Designing a nanobody against a Paenibacillus DUF262 domain-containing protein

An isoleucine on a strand near the start of the chain offers a greasy foothold among polar neighbors. It belongs to our target, a DUF262 domain-containing protein from Paenibacillus, of which the sequence here may be a single domain.

The target: MSIVDIKTVSLTNFSKVYTQLGIDYSNSLQIVDDYGTEDEQSIYVGTLLYNLEADKDFTFTTTTVGENSSLMVMDGVKRINAILRFLDGQITVGGKKVTEFKEEYLNKVTVLFTIIGADERGLNNEKS

The starting nanobody: EVQLVESGGGLVQAGGSLRLSCVASGINISLDSLAWYRQPPGNERDWVATIYGKRLYYADSVKGRFTVSRDNAKNTLYLQMNSLEPEDTATYYCWDDQEEIWGQGTLVTVSS

All the complexes here are computer models, so every binding outcome is a prediction and none is a measurement. Residues are numbered sequentially along each chain, without an antibody numbering scheme.

That isoleucine is the target's Ile6. The nanobody's framework residue Trp47 lies along target residues Ile3 to Ile6, and its Tyr37 hydrogen-bonds to the target's Asp5. CDR2 reaches Ile6, Thr8, Asp57, Thr110 and Leu112, while CDR1 and CDR3 meet at Thr8. Each round mutates the nanobody and compares the result with the parent sequence, meaning the best design so far.

What does L34A do, given that Leu34 in CDR1 has no lasting contact with the target? The variant ranks higher and becomes the parent sequence. Ala34 makes no lasting contact either, so the interface offers no direct explanation. The smaller side chain may change how the loop settles.

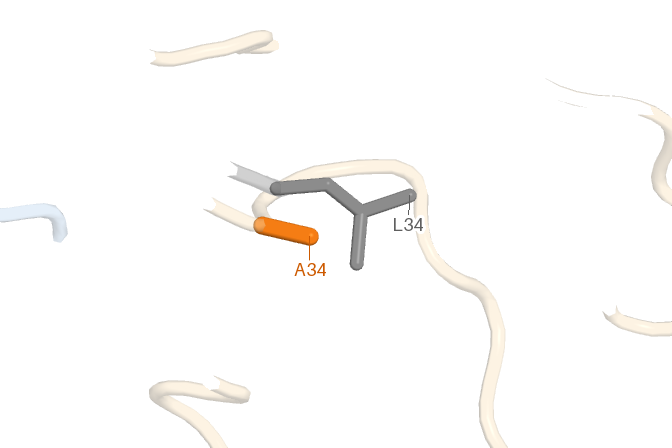
L34A, with no target residue close enough to draw; in the close-ups, old side chains are gray, new ones orange and target residues blue. These views use one predicted model apiece and draw its polar contacts as dashes; the text goes by what most predictions agree on, which may be fewer bonds.

Thr50 in CDR2 rests against the target's Ile6. How does T50Y fare, with an aromatic ring in that spot? It is expected to be a far weaker binder and is dropped. The model finds no reliable placement for the nanobody, plausibly because tyrosine needs more room than this strand allows.

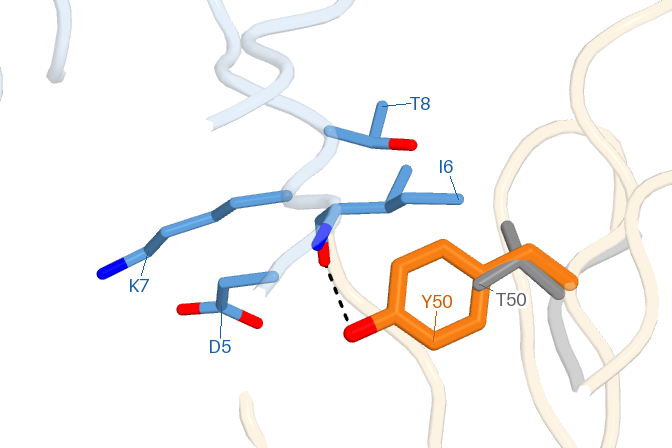
T50Y beside the target's Asp5, Ile6, Lys7 and Thr8.

And T50I, which faces the same Ile6 with a branched hydrocarbon? This too ranks far lower, with no dependable binding arrangement. Isoleucine, like tyrosine, is larger than threonine and cannot put a hydroxyl close to the backbone, so size, polarity or both may matter.

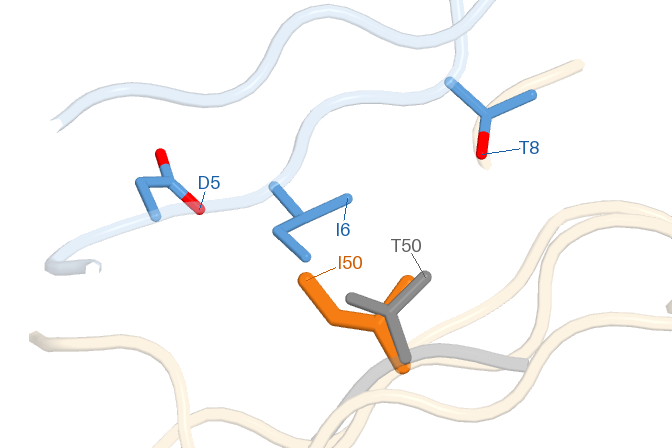
T50I laid onto the earlier pose, near the target's Asp5, Ile6 and Thr8.

The binder's Arg55, in CDR2, forms a salt bridge with the target's Asp57, and its Asp97, in CDR3, touches Thr8. What follows when R55I and D97S remove both charges? The calculation strongly disfavors the pair and settles on no clear complex. Isoleucine cannot form a salt bridge, but this round alone cannot apportion the blame.

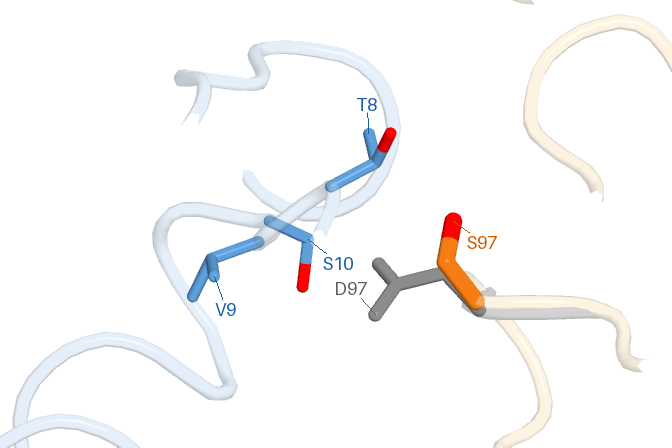
D97S laid onto the earlier pose, near the target's Thr8, Val9 and Ser10.

Tyr52 in CDR2 lies against the target's Thr8, Thr110 and Leu112, and hydrogen-bonds to both the side chain and backbone of Thr110. What comes of Y52R? It is predicted to diminish binding sharply, leaving the docking uncertain. A flexible, charged chain is probably a poor substitute for a flat ring on this uncharged patch.

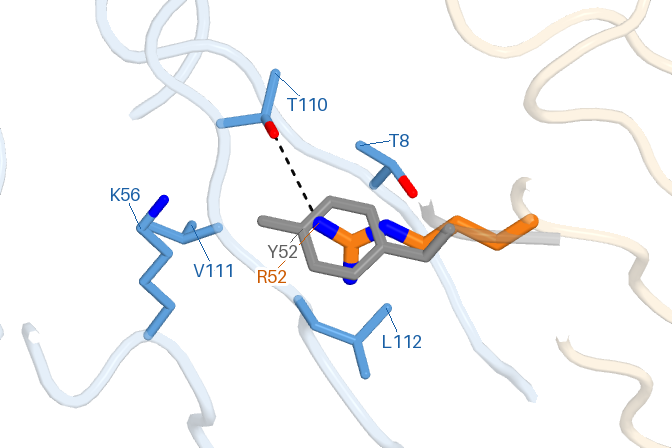
Y52R among the target's Thr8, Lys56, Thr110, Val111 and Leu112.

Return to the binder's Arg55, paired with target Asp57, and its Asp97, beside target Thr8. What about R55N with D97L? The variant ranks far lower, and its position on the target is unresolved. Asparagine is short and neutral, and leucine brings hydrocarbon to a fairly polar stretch, so either could be responsible.

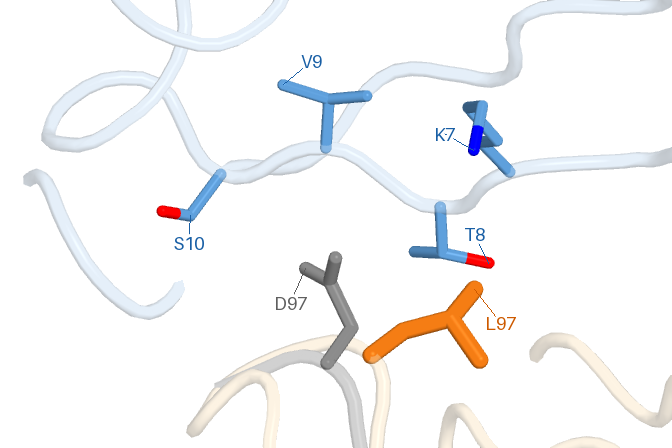
D97L laid onto the earlier pose, near the target's Lys7, Thr8, Val9 and Ser10.

Y52F removes the hydroxyl from the ring that binds the target's Thr110. E100K reverses the charge of Glu100 in CDR3, which in the parent sequence hydrogen-bonds to target Asn13 and forms a salt bridge with Lys16. How do they do together? A weaker binder is expected, and neither is kept. Phe52 touches Lys56, Thr110, Val111 and Leu112 but loses Thr8 and the hydrogen bonds. Lys100 gives up the salt bridge, touching Thr12 and Asn13 and bonding to Thr12 and Asn107. New contacts from the binder's Ser33 to Thr8 and Thr110 apparently do not cover the losses.

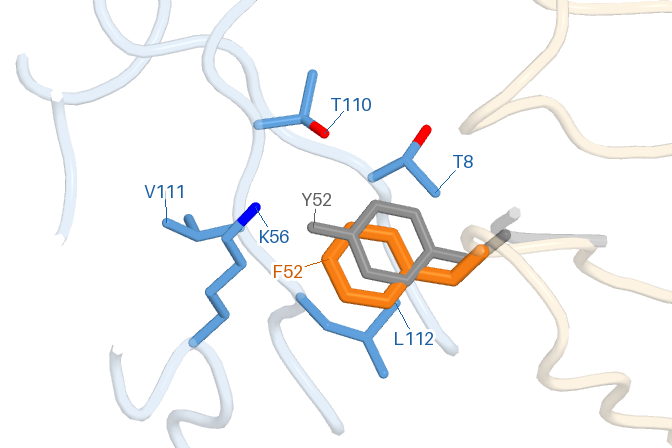
Y52F with the target's Thr8, Lys56, Thr110, Val111 and Leu112.

Now Y52V shrinks the residue on the target's Thr110 and Leu112, while R55K keeps a positive charge opposite target Asp57. Where does that leave the design? It is heavily disfavored by the calculation, and no trustworthy complex emerges. The missing ring could account for this, so we cannot tell whether lysine can stand in for arginine.

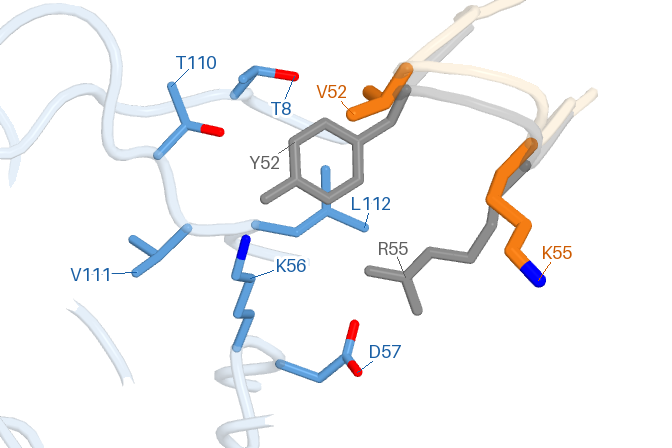
Y52V and R55K laid onto the earlier pose, near the target's Thr8, Asp57, Thr110 and Leu112.

What if Y52H puts a smaller, polar ring where tyrosine meets the target's Thr8, Thr110 and Leu112? The variant ranks lower, though without the collapse seen with arginine. His52 keeps the hydrogen bonds to Thr110 and touches Lys56, Thr110, Val111 and Leu112, while the binder's Asp97 and Gln98 gain contacts with Asn13 and Asn107, respectively. Like phenylalanine, histidine loses Thr8, which suggests that tyrosine's full reach matters as well as its hydrogen bonding.

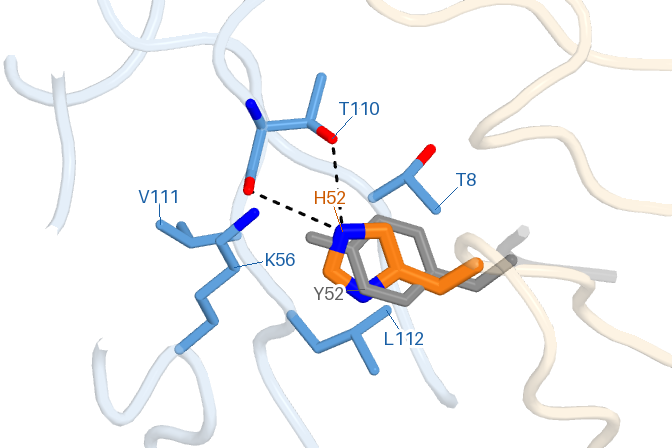
Y52H amid the target's Thr8, Lys56, Thr110, Val111 and Leu112.

Ser33 in CDR1 and Asp97 in CDR3 both touch the target's Thr8. What is the effect of S33A with D97S? Predicted binding is essentially unchanged, and the parent sequence stays. Ala33 touches Thr8 and Thr110 and bonds to Thr8 through its backbone. Ser97 touches Thr8 and Val9, with backbone hydrogen bonds to Ser10 and Asn13, and the binder's Gln98 picks up Asn13 and Asn107. Since D97S is tolerated here, R55I becomes the likelier culprit in their earlier pairing.

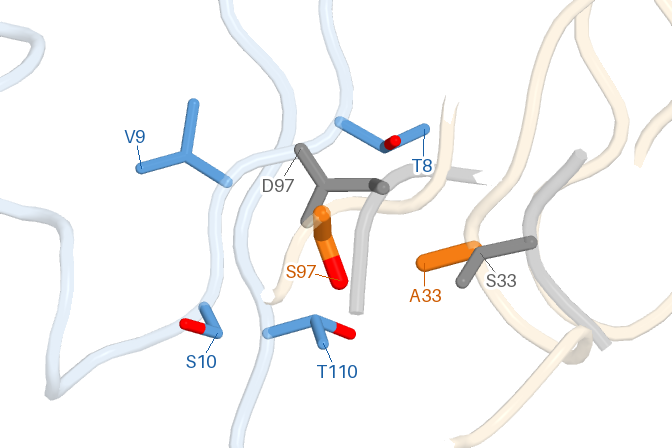
S33A and D97S around the target's Thr8, Val9, Ser10 and Thr110.

The binder's Tyr57, in CDR2, spans the target's Ile6 and Leu112, close to where Tyr52 holds Thr110. How does Y57F perform alongside Y52R? The pair ranks far lower and yields no convincing placement. Y52R did as much alone, so we learn little about the hydroxyl of Tyr57.

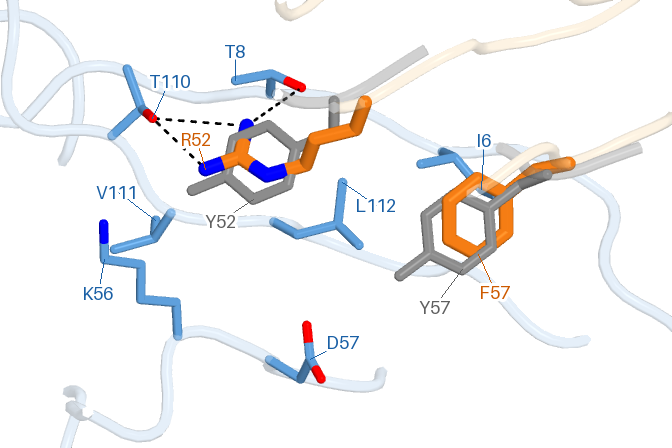
Y52R and Y57F near the target's Ile6, Thr8, Asp57, Thr110 and Leu112.

R55S takes away the charge facing target Asp57, and Y57L puts an aliphatic side chain where the ring covers Ile6 and Leu112. What is the verdict? A much weaker binder is expected, with no well-defined complex. Losing the salt bridge, the ring's broad surface or both could explain it.

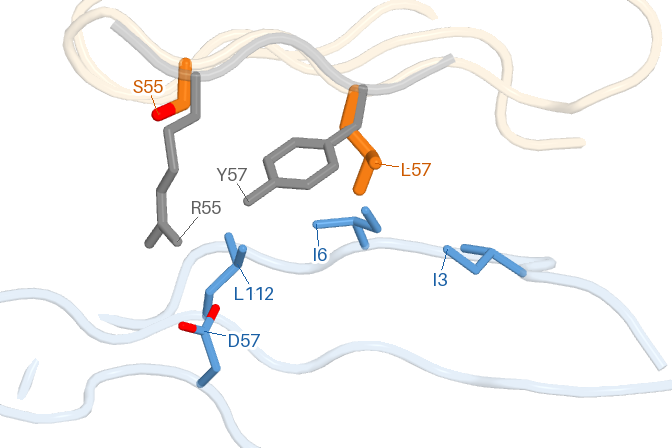
R55S and Y57L laid onto the earlier pose, near the target's Ile3, Ile6, Asp57 and Leu112.

What happens if a tyrosine in effect changes loops, with Y52T at the contact with target Thr110 and D97Y at the contact with Thr8? The calculation strongly disfavors the combination. The nanobody docks differently, with Thr52 against Ile6 and Tyr97 against Ile3 and Ile6. These hydrophobic contacts seem a poor exchange for the original arrangement.

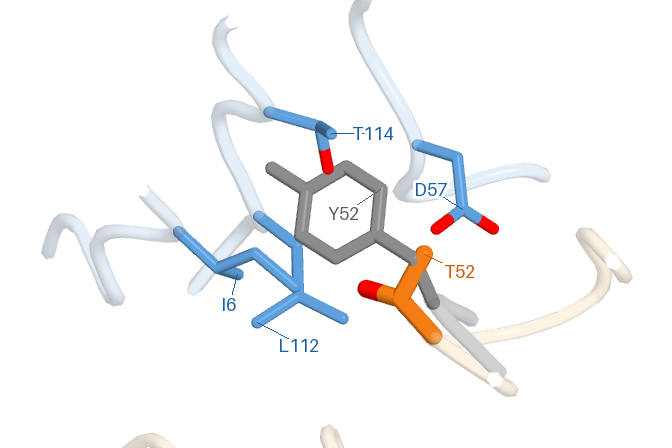
Y52T with the old binder laid onto the new pose, near the target's Ile6, Asp57, Leu112 and Thr114.

S33I and Y52I put isoleucine at two positions that touch the target's Thr8, the second of which also bonds to Thr110. How does this more hydrophobic face rank? Far lower, and the model cannot place it with any certainty. Isoleucine offers neither a ring nor a hydrogen-bonding side chain at 52, and it may also crowd position 33.

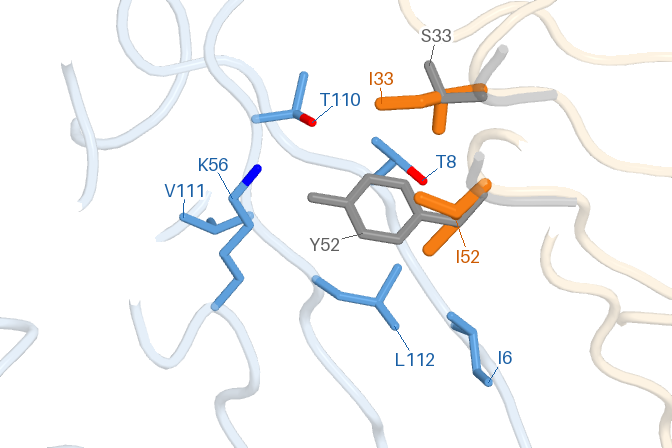
S33I and Y52I laid onto the earlier pose, near the target's Ile6, Thr8, Thr110 and Leu112.

Consider Y52T again, replacing the ring on target Thr110 and Leu112, now with D97L beside Thr8. What does this pairing give? It is predicted to diminish binding severely, and no reliable complex forms in the model. Threonine's hydroxyl probably sits too near the backbone to reach as tyrosine's does, though leucine may share the blame.

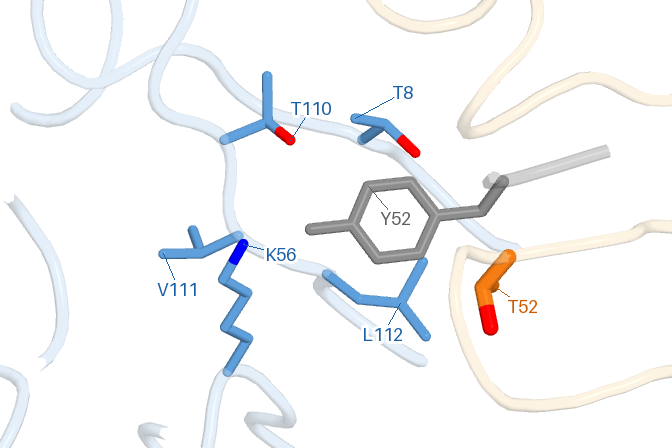
Y52T beside the target's Thr8, Lys56, Thr110, Val111 and Leu112.

S33T adds a methyl group to the serine touching target Thr8, while E100Q neutralizes the glutamate that binds Asn13 and Lys16. What is the net result? The pair is predicted to boost binding, and both mutations enter the parent sequence. Thr33 keeps Thr8 and adds a backbone hydrogen bond to it. Gln100 rests against Asn13 without the salt bridge, the binder's Asp97 gains Val9 and a backbone bond to Asn13, and its Gln98 meets Asn107. A closer fit of both loops may be the reason, but neither mutation can be credited separately.

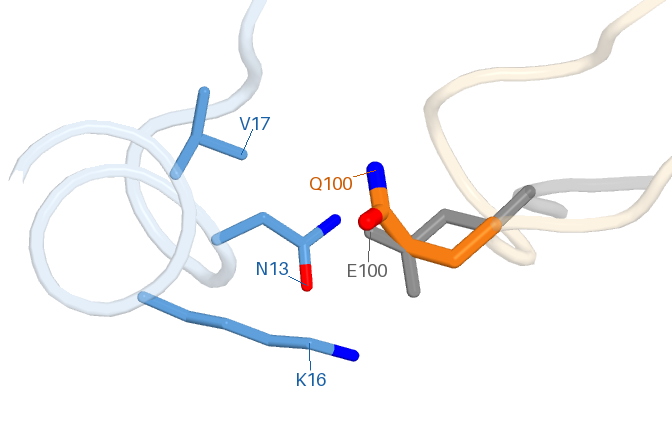
E100Q next to the target's Asn13, Lys16 and Val17.

What does Y57V do by itself to the binder residue spanning the target's Ile6 and Leu112? The variant ranks far below the parent sequence, with no dependable docking. Valine is hydrophobic but probably too short to cover both residues, so this spot appears to need breadth as well.

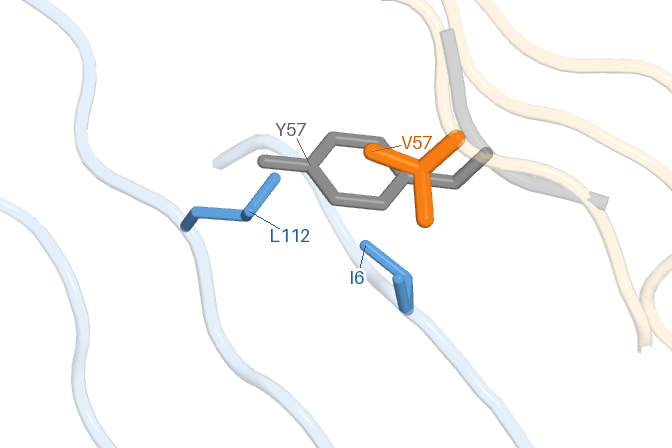
Y57V with the target's Ile6 and Leu112.

Ser30 in CDR1 has no persistent target contact, whereas Gln98 in CDR3 now touches the target's Asn107 and hydrogen-bonds to its side chain and backbone. How do S30D and Q98H fare? The variant is expected to be a stronger binder and becomes the parent sequence. His98 preserves those interactions and adds a bond to Asn107 from its own backbone, perhaps because the rigid polar ring steadies the loop. Asp30 makes no lasting contact, but an indirect contribution cannot be excluded.

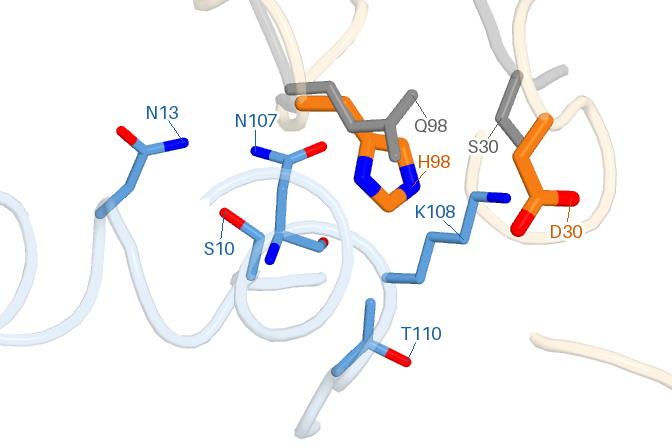
S30D and Q98H, with the target's Ser10, Asn13, Asn107, Lys108 and Thr110.

The binder's Asp97 now touches the target's Thr8 and Val9 and hydrogen-bonds to Ser10 and Asn13, while Arg55 still pairs with target Asp57. What do R55F and D97S do in this setting? The calculation strongly disfavors them and gives no credible placement. Phenylalanine cannot replace the salt bridge, and D97S may also cost more now that the aspartate is better connected.

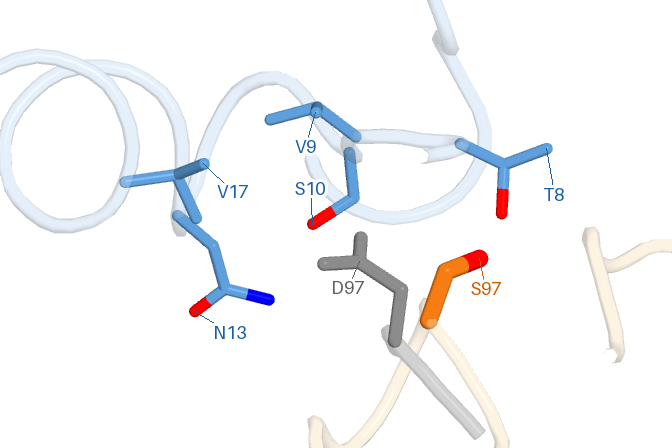
D97S laid onto the earlier pose, near the target's Thr8, Val9, Ser10, Asn13 and Val17.

The best design overall carries S30D, S33T, L34A, Q98H and E100Q. It ranks far higher than the starting nanobody, and its interface is predicted with confidence.

Its sequence: EVQLVESGGGLVQAGGSLRLSCVASGINIDLDTAAWYRQPPGNERDWVATIYGKRLYYADSVKGRFTVSRDNAKNTLYLQMNSLEPEDTATYYCWDDHEQIWGQGTLVTVSS

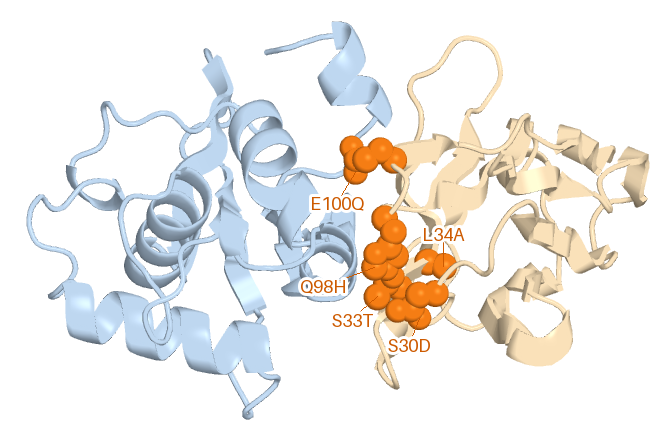
The final complex, with the target pale blue, the binder pale orange and the side chains that differ from the start as orange spheres.

So what does this target want from a binder? The predictions favor a CDR2 that keeps its original chemistry. Position 50 suits a small polar threonine, which in the final model touches the target's Ile6 and hydrogen-bonds to its backbone. Position 52 suits a tyrosine that reaches from Thr8 to Leu112 and bonds to Thr110, and position 57 a broad ring over Ile6 and Leu112. Arginine at 55, facing the target's Asp57, also looks important: every variant lacking it ranks far lower, although it is never changed alone. The framework's Tyr37, Asp46 and Trp47 meet the target's Asp5, Arg121 and Ile3 to Ile6, respectively, but no round tests them.

Around that core, the predictions favor modest, mostly polar side chains: Thr33 against the target's Thr8 and Thr110, Asp97 along Thr8 to Ser10, His98 on Asn107, and a neutral Gln100 that touches Asn13 and, in the final model, hydrogen-bonds to Lys16. Away from the contacts, Ala34 is favored on its own and Asp30 in company with His98. The calculations argue against enlarging position 50, replacing or shrinking the two CDR2 tyrosines, and giving up Arg55, and, less cleanly, against large hydrophobic side chains at 33 or 97.